Student: What is the target, and where does the binder sit?

Tutor: It is a methyltransferase domain-containing protein from Hyphomonas, possibly just one domain of it. The site is mostly loops, with some helix and strand residues. All structures and outcomes here are computed predictions, not measurements.

Student: The target sequence is: MTDAQYREECPICGGTSFGKGPGERLAVSGRNPRCESCNSLERHRAIRSFFLSLPRQALAPLKVLQFSSDRCVEPAWFSEFEVSVYGSSNSLDLQKIDRPTRAYDLVLCNHVLEHVAYDNSALHELIRVQSNNGGCFLTVPDPMRRPTTVDWGYPDETKHGHYREYGADIEELFARHLDGAYIYKTSLSDPVTLTPDVAFLLLREPIESNAVFSDISAQRI

The starting design, a 90-residue minibinder and our first parent sequence, is: MRRDVDDLDDDDKRRVIRWARMFFGDDDFDDELSDELWEKFLAFLRQKQRDRDFDDDFDDDELFELFLQFLAESMGFSPDFIEALRRARR

In silico complex, binder last:
């Protein structure tokens, strides 16, 4: 990699000033990871860049449910956009989403799965609420960092209320609980730090028939 | 209870930081970033007060709306996103 490949502007807000992350953290590259204008980190920008690469006309008709308040996407890109914010009146339980079956064309579940007690129930719900040709875009913290998930089984306050740290074996969780679904892995990259990441696409139908994801580079898992 | 910007206390700070953690994600928010956000928000409130954009004092609901304005004006949240966040709280 060369310095010529690093972008100077945050893809979320256009800001050009970056500082250290939480706990004085630097990106893997040694660059400052936190946009000082919008507070975005590597994962937010990587997801944003992924969606910026998609044709806007593919996004425009979608009814979207997002389980976080991050700015990885913009509501104006979609026909409908709903946010579930923890501790609010619209705080949906991922393990039993109080919404109809097939209600959404796209479900965004970014860094949420690690916060629930029963991730198997959550995964079933994420499929259930998708329309027939819908999809779920799912990320968890750095699952490729370790081979095996460590699950302590309770919400550890010293770890931000997480129940577990997912490893690369998260693919086995999908296989165990989402039989009959079409599961894909795609690469993400933060253009500011070139930090790599991964996202999982949990689909009801093969990716080739998906109006949003059919042209992306993804590996079926 | 109604307050002036100069009368905001540790309880007000905790409330605003709780809203921030709710909207930015608890995983991404340590004590140093919390203090930084709080100072930025106070600077925003003082600027609004100098520009006479709000009453000299305010209640908790008005403070929340000022926080949403801060997100829009200082952190670049779109109007549609601010409305989505407002709906999520109500």
């Amino acid at each position: 990699m060369t310095d010529a490949q690093y972008r100077e502007e945050c893809p979320i807000c256009g800001g050009t000033s970056f500082g250290k992350g939480p706990g004085e953290r630097l990106a893997v590259s040694g660059r400052n990871p936190r946009c000082e204008s919008c507070n975005s980190l590597e994962r937010h920008r990587a997801i944003r860049s992924f969606f910026l690469s998609l044709p806007r006309q593919a996004l425009a008709p979608l009814k979207v449910l997002q389980f976080s308040s991050d700015r990885c996407v913009e509501p104006a890109w979609f026909s409908e956009f709903e946010v579930s914010v923890y501790g609010s009146s619209n705080s949906l339980d991922l393990q039993k989403i109080d919404r109809p079956t097939r209600a959404y064309d796209l479900v965004l579940c970014n860094h949420v799965l690690e916060h629930v007690a029963y991730d198997n129930s959550a995964l079933h719900e994420l499929i259930r609420v998708q329309s027939n040709n819908g999809g779920c875009f799912l990320t968890v913290p750095d699952p490729m960092r370790r081979p095996t998930t460590v699950d302590w089984g309770y919400p550890d306050e010293t770890k931000h209320g997480h129940y577990r740290e997912y490893g690369a074996d998260i693919e086995e969780l999908f296989a165990r609980h989402l039989d009959g679904a079409y599961i894909y892995k795609t690469s993400l990259s933060d253009p500011v730090t070139l930090t790599p990441d991964v996202a999982f696409l949990l689909l009801r139908e093969p990716i080739e028939s998906n109006a949003v994801f059919s042209d992306i580079s993804a590996q079926r898992i | 209870m109604r307050r002036d910007v100069d009368d905001l206390d540790d309880d007000d700070k905790r409330r605003v930081i709780r809203w921030a953690r709710m909207f930015f994600g608890d995983d991404d928010f340590d004590d140093e970033l919390s203090d930084e956000l709080w100072e930025k928000f106070l600077a925003f409130l003082r600027q609004k007060q100098r520009d006479r954009d709000f009453d000299d004092d305010f209640d908790d609901d008005e403070l929340f709306e000022l926080f949403l304005q801060f997100l829009a004006e200082s952190m670049g949240f779109s109007p549609d996103f601010i409305e989505a966040l407002r709906r999520a709280r109500r």

In round one, would the binder replacements Asp30Gln and Glu36Asn make it bind any differently?

Tutor: Yes, more weakly, by prediction. Gln30 still rests against target Pro22 but loses the loop aspartate's hydrogen bond to the backbone of target Gly23. Asn36, in helix 2, gives up a salt bridge with target Arg34. Either loss could be responsible.

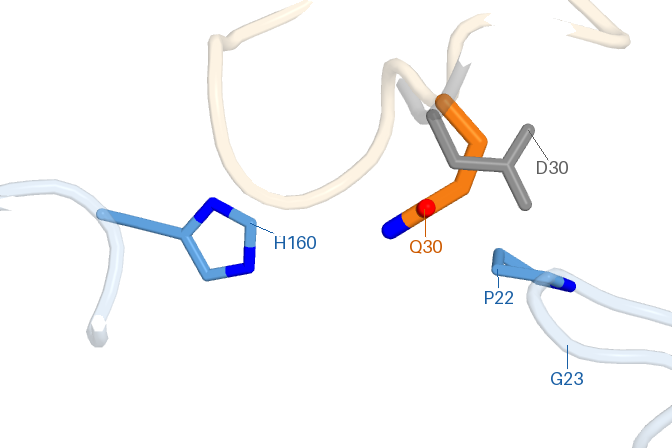
Asp30Gln near target Pro22, Gly23 and His160, with the old side chain gray, the new one orange and target residues blue. Dashes in these pictures mark polar contacts in a single prediction; the discussion ignores those that don't recur across predictions.

Student: Is Phe77Trp likely to reinforce the interaction?

Tutor: Yes, likely reinforced, so it enters the parent sequence. Both rings lie against target Arg71 from the loop between binder helices 3 and 4. Tryptophan's broader face may cover the arginine better, though no new contact appears.

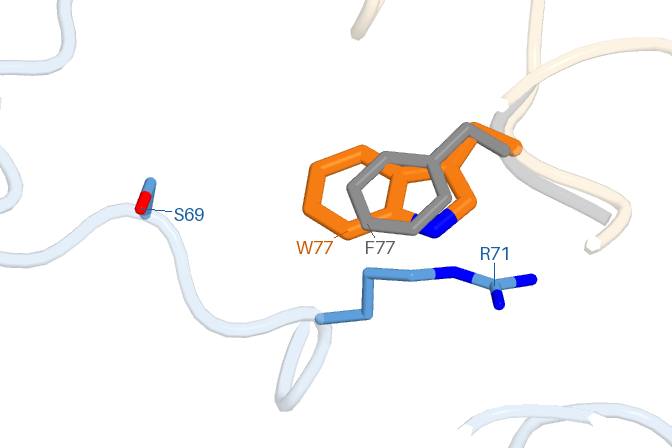
Phe77Trp with target Ser69 and Arg71.

Student: How would you tag Arg87Phe: better, worse or tie?

Tutor: Predicted much worse, with no reliable placement of the binder. Arg87, in helix 4, only grazes target Phe81, so its contacts don't explain this.

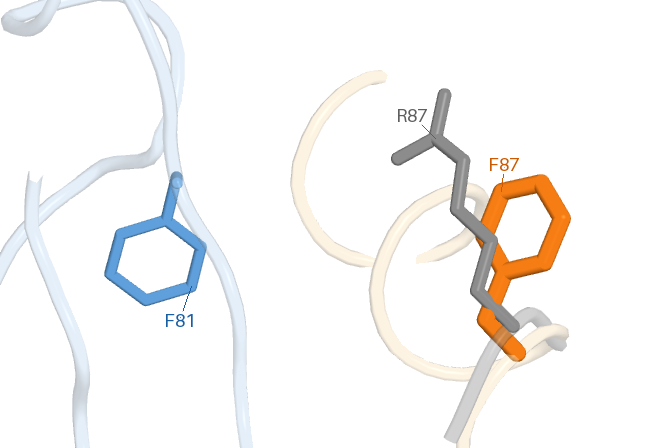
Arg87Phe with target Phe81.

Student: I'm considering ordering Phe29Tyr. Does it bind better or worse?

Tutor: Worse; predicted binding drops. This loop phenylalanine only brushes target Pro22 and Asn39, while tyrosine hydrogen-bonds to Asn39. Perhaps that bond doesn't repay the cost of taking a polar group out of water.

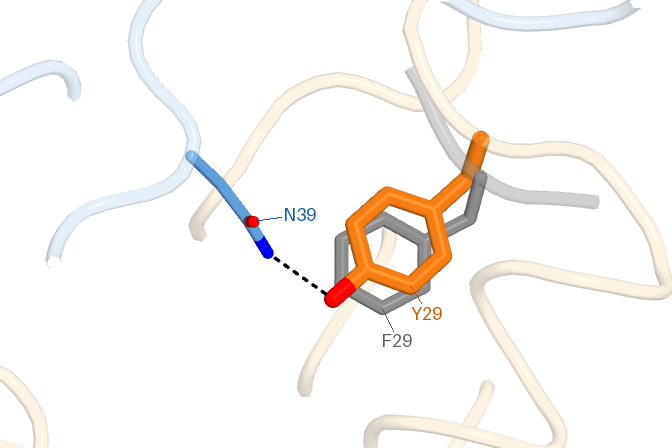
Phe29Tyr with target Asn39.

Student: Would Asp30Glu bind better or worse than the parent sequence?

Tutor: Far worse, in the model. Glutamate keeps the charge and the contact with target Pro22 but, like glutamine, loses the bond to target Gly23. That suggests aspartate's shorter reach is what suits this backbone.

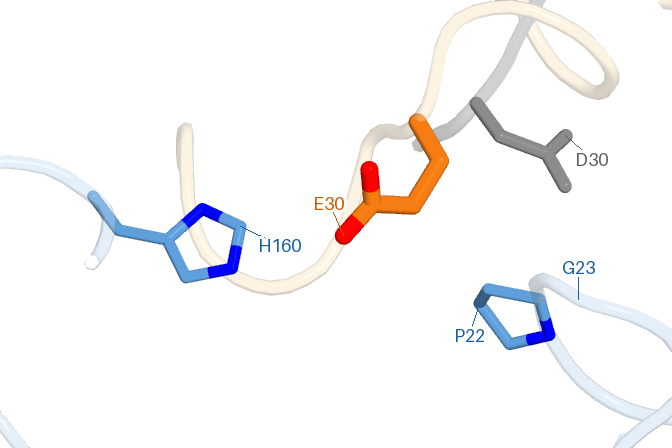
Asp30Glu with target Pro22, Gly23 and His160.

Student: Do Phe24Tyr and Glu32Gln together weaken or strengthen binding?

Tutor: They are predicted to weaken it. In helix 1, Phe24 skims target Cys38, Asn39, His44 and Ser69, whereas Tyr24 settles against Asn39. In helix 2, Gln32 removes a negative charge close to target Glu24. Both sound helpful, so the contacts leave the drop unexplained.

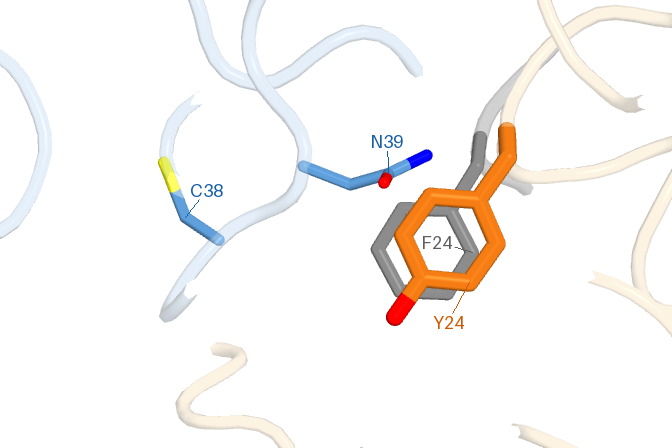
Phe24Tyr with target Cys38 and Asn39.

Student: Would Ala84Leu make any difference?

Tutor: No, essentially none in predicted binding, so alanine stays. From helix 4, alanine touches target Phe81, and leucine adds target Pro75 and Val83. But binder Met22 loses its backbone hydrogen bond to target Ser69, and binder Phe81 loses contact with target Phe81. The gains and losses may cancel.

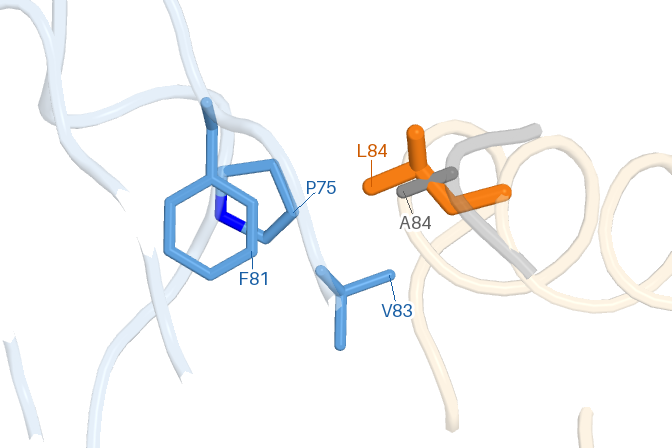
Ala84Leu with target Pro75, Phe81 and Val83.

Student: Is Asp28Glu likely to reinforce the interaction?

Tutor: No, it likely undermines it. The loop aspartate sits against target Leu41 and forms a salt bridge with target Arg43. Glutamate keeps both and adds a hydrogen bond to target His44. The contacts don't account for the decline, though a longer side chain may cost more to hold still.

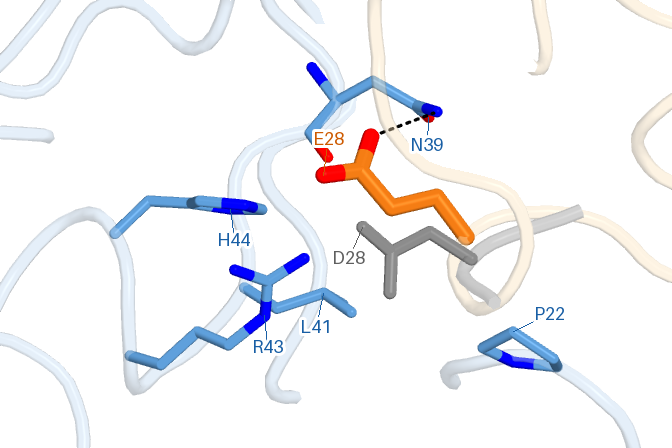
Asp28Glu with target Pro22, Asn39, Leu41, Arg43 and His44.

Student: Better, worse or tie for Trp77Glu?

Tutor: Much worse by prediction, and the model cannot settle on a bound arrangement. Glutamate could in principle pair with target Arg71, but it removes the ring lying against that residue. With tryptophan ahead of phenylalanine, I infer that aromatic surface matters more here than opposite charge.

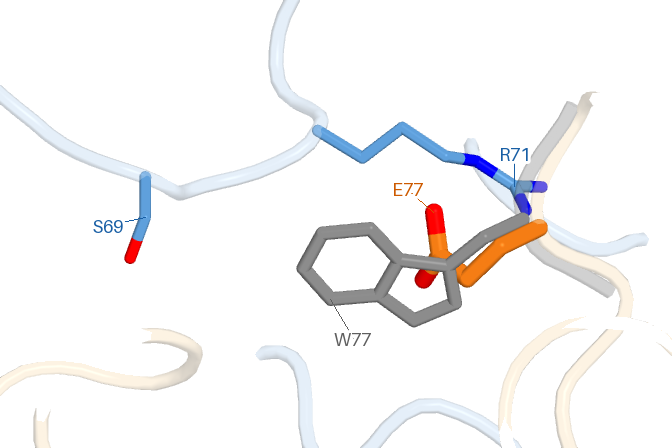
Trp77Glu with target Ser69 and Arg71.

Student: Suppose I order Asp28Phe with Asp30Leu. Does binding improve or drop?

Tutor: Predicted binding drops sharply, and no dependable complex emerges. These hydrophobic side chains cannot make the aspartates' salt bridge to target Arg43 or hydrogen bond to target Gly23. That is a plausible cause, but the blame can't be divided between them.

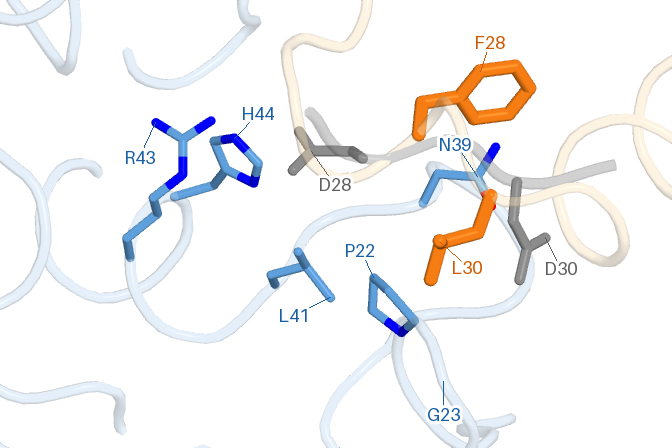
Asp28Phe and Asp30Leu with target Pro22, Gly23, Asn39, Leu41, Arg43 and His44.

Student: Would Phe23Val bind better or worse than the parent sequence?

Tutor: Better, as modelled, and it is carried forward. This helix 1 position keeps its backbone hydrogen bond to target Ser69 while losing contact with target Val85. The contacts don't show why that helps; a smaller side chain may simply fit more easily.

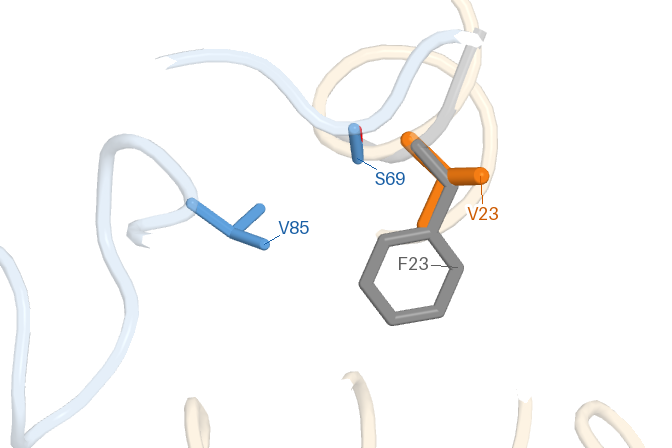
Phe23Val with target Ser69 and Val85.

Student: Does Asp80Gln weaken or strengthen binding?

Tutor: Neither; predicted binding holds steady, and aspartate stays. Both residues lean on target Pro75 from helix 4, a contact that seems not to need the charge.

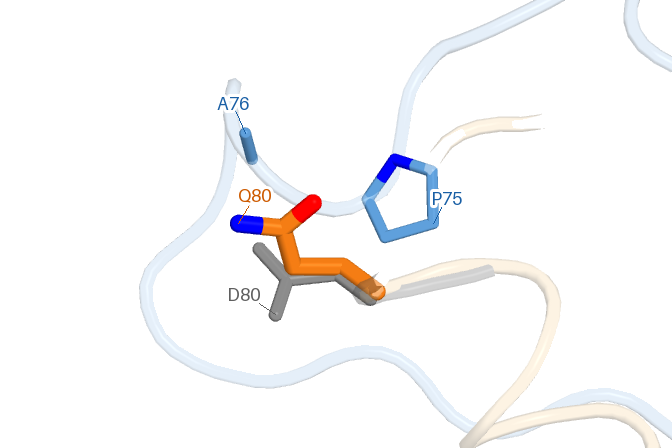
Asp80Gln with target Pro75 and Ala76.

Student: Would Leu85Glu with Arg90Lys change how it binds?

Tutor: Yes, it is expected to bind far more weakly, with no trustworthy docked structure. Leu85, in helix 4, lightly touches target Ser69, Val83 and Val85, and the terminal Arg90 grazes target Asn90. A charge beside those valines could be costly, but neither replacement is tested alone.

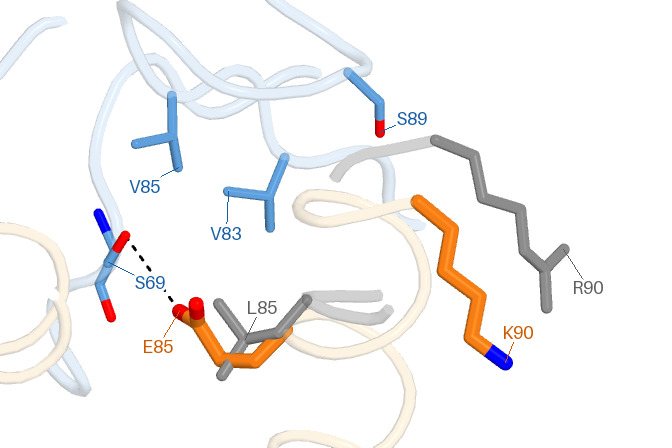
Leu85Glu and Arg90Lys with target Ser69, Val83, Val85 and Ser89.

Student: Are Phe81Trp and Ala88Leu likely to reinforce the interaction?

Tutor: Yes, likely reinforced, and both join the parent sequence. In helix 4, Trp81 keeps phenylalanine's contacts with target Ser69, Asp70, Arg71, Pro75 and Phe81. It also reaches target Glu74 and Val83, and hydrogen-bonds to the backbone of target Val73, which a phenyl ring cannot do.

Leu88 keeps alanine's contact with target Val83, adds target Val85 and Ser88, and bonds through its backbone to target Ser89. Some contacts elsewhere go, including binder Ala84 against target Phe81. Fuller packing probably helps, but the credit belongs to the pair.

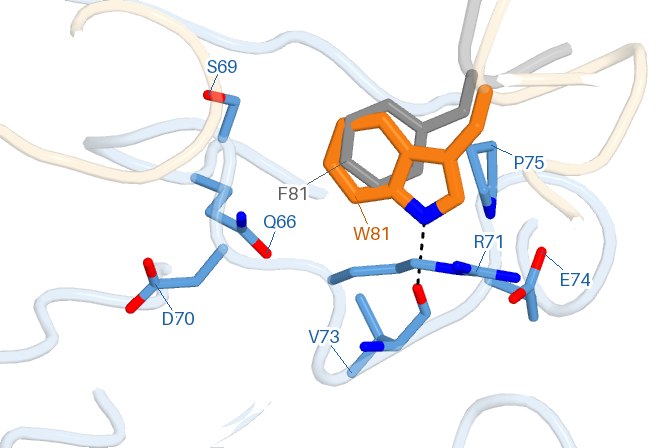
Phe81Trp with target Gln66, Ser69, Asp70, Arg71, Val73, Glu74 and Pro75.

Student: And your tag for Arg89Leu?

Tutor: A predicted tie, so arginine stays. Near the binder's end, Arg89 only brushes target Ser89, and leucine makes no lasting contact. There seems little to lose here.

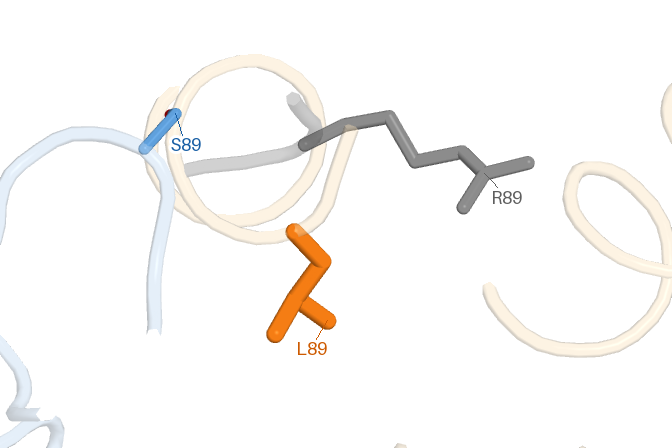
Arg89Leu with target Ser89.

Student: Which design comes out best overall?

Tutor: The one carrying Phe23Val, Phe77Trp, Phe81Trp and Ala88Leu. It is predicted to bind far better than the starting design, with a confidently modelled interface.

Its sequence is: MRRDVDDLDDDDKRRVIRWARMVFGDDDFDDELSDELWEKFLAFLRQKQRDRDFDDDFDDDELFELFLQFLAESMGWSPDWIEALRRLRR

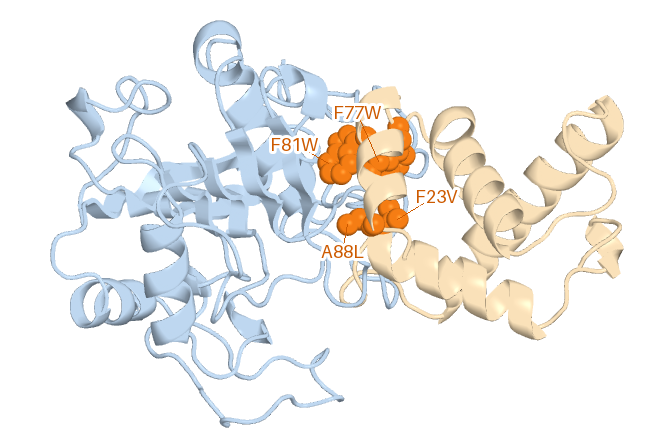
The whole final complex, with the target pale blue, the binder pale orange and side chains that differ from the start as orange spheres.

Student: So what does this target want from a binder?

Tutor: The predictions favor large aromatic and hydrophobic side chains on one side of the site: Trp77 against target Arg71, and, as a pair, Trp81 along target Ser69 to Pro75 and Leu88 by target Val83 and Val85. At binder position 23, whose backbone bonds to target Ser69, they prefer valine to phenylalanine.

On the other side they favor short acids: Asp28 for target Arg43 and Asp30 for the backbone of target Gly23. Binder Glu36 pairs with target Arg34, though its contribution is not isolated. Binder positions 80, 84 and 89 tolerate the replacements tried.

They argue against lengthening either aspartate or making both hydrophobic, and against glutamate at binder position 77, tyrosine at 29, phenylalanine at 87, or Leu85Glu with Arg90Lys. An extra hydrogen bond or contact does not by itself mean better predicted binding.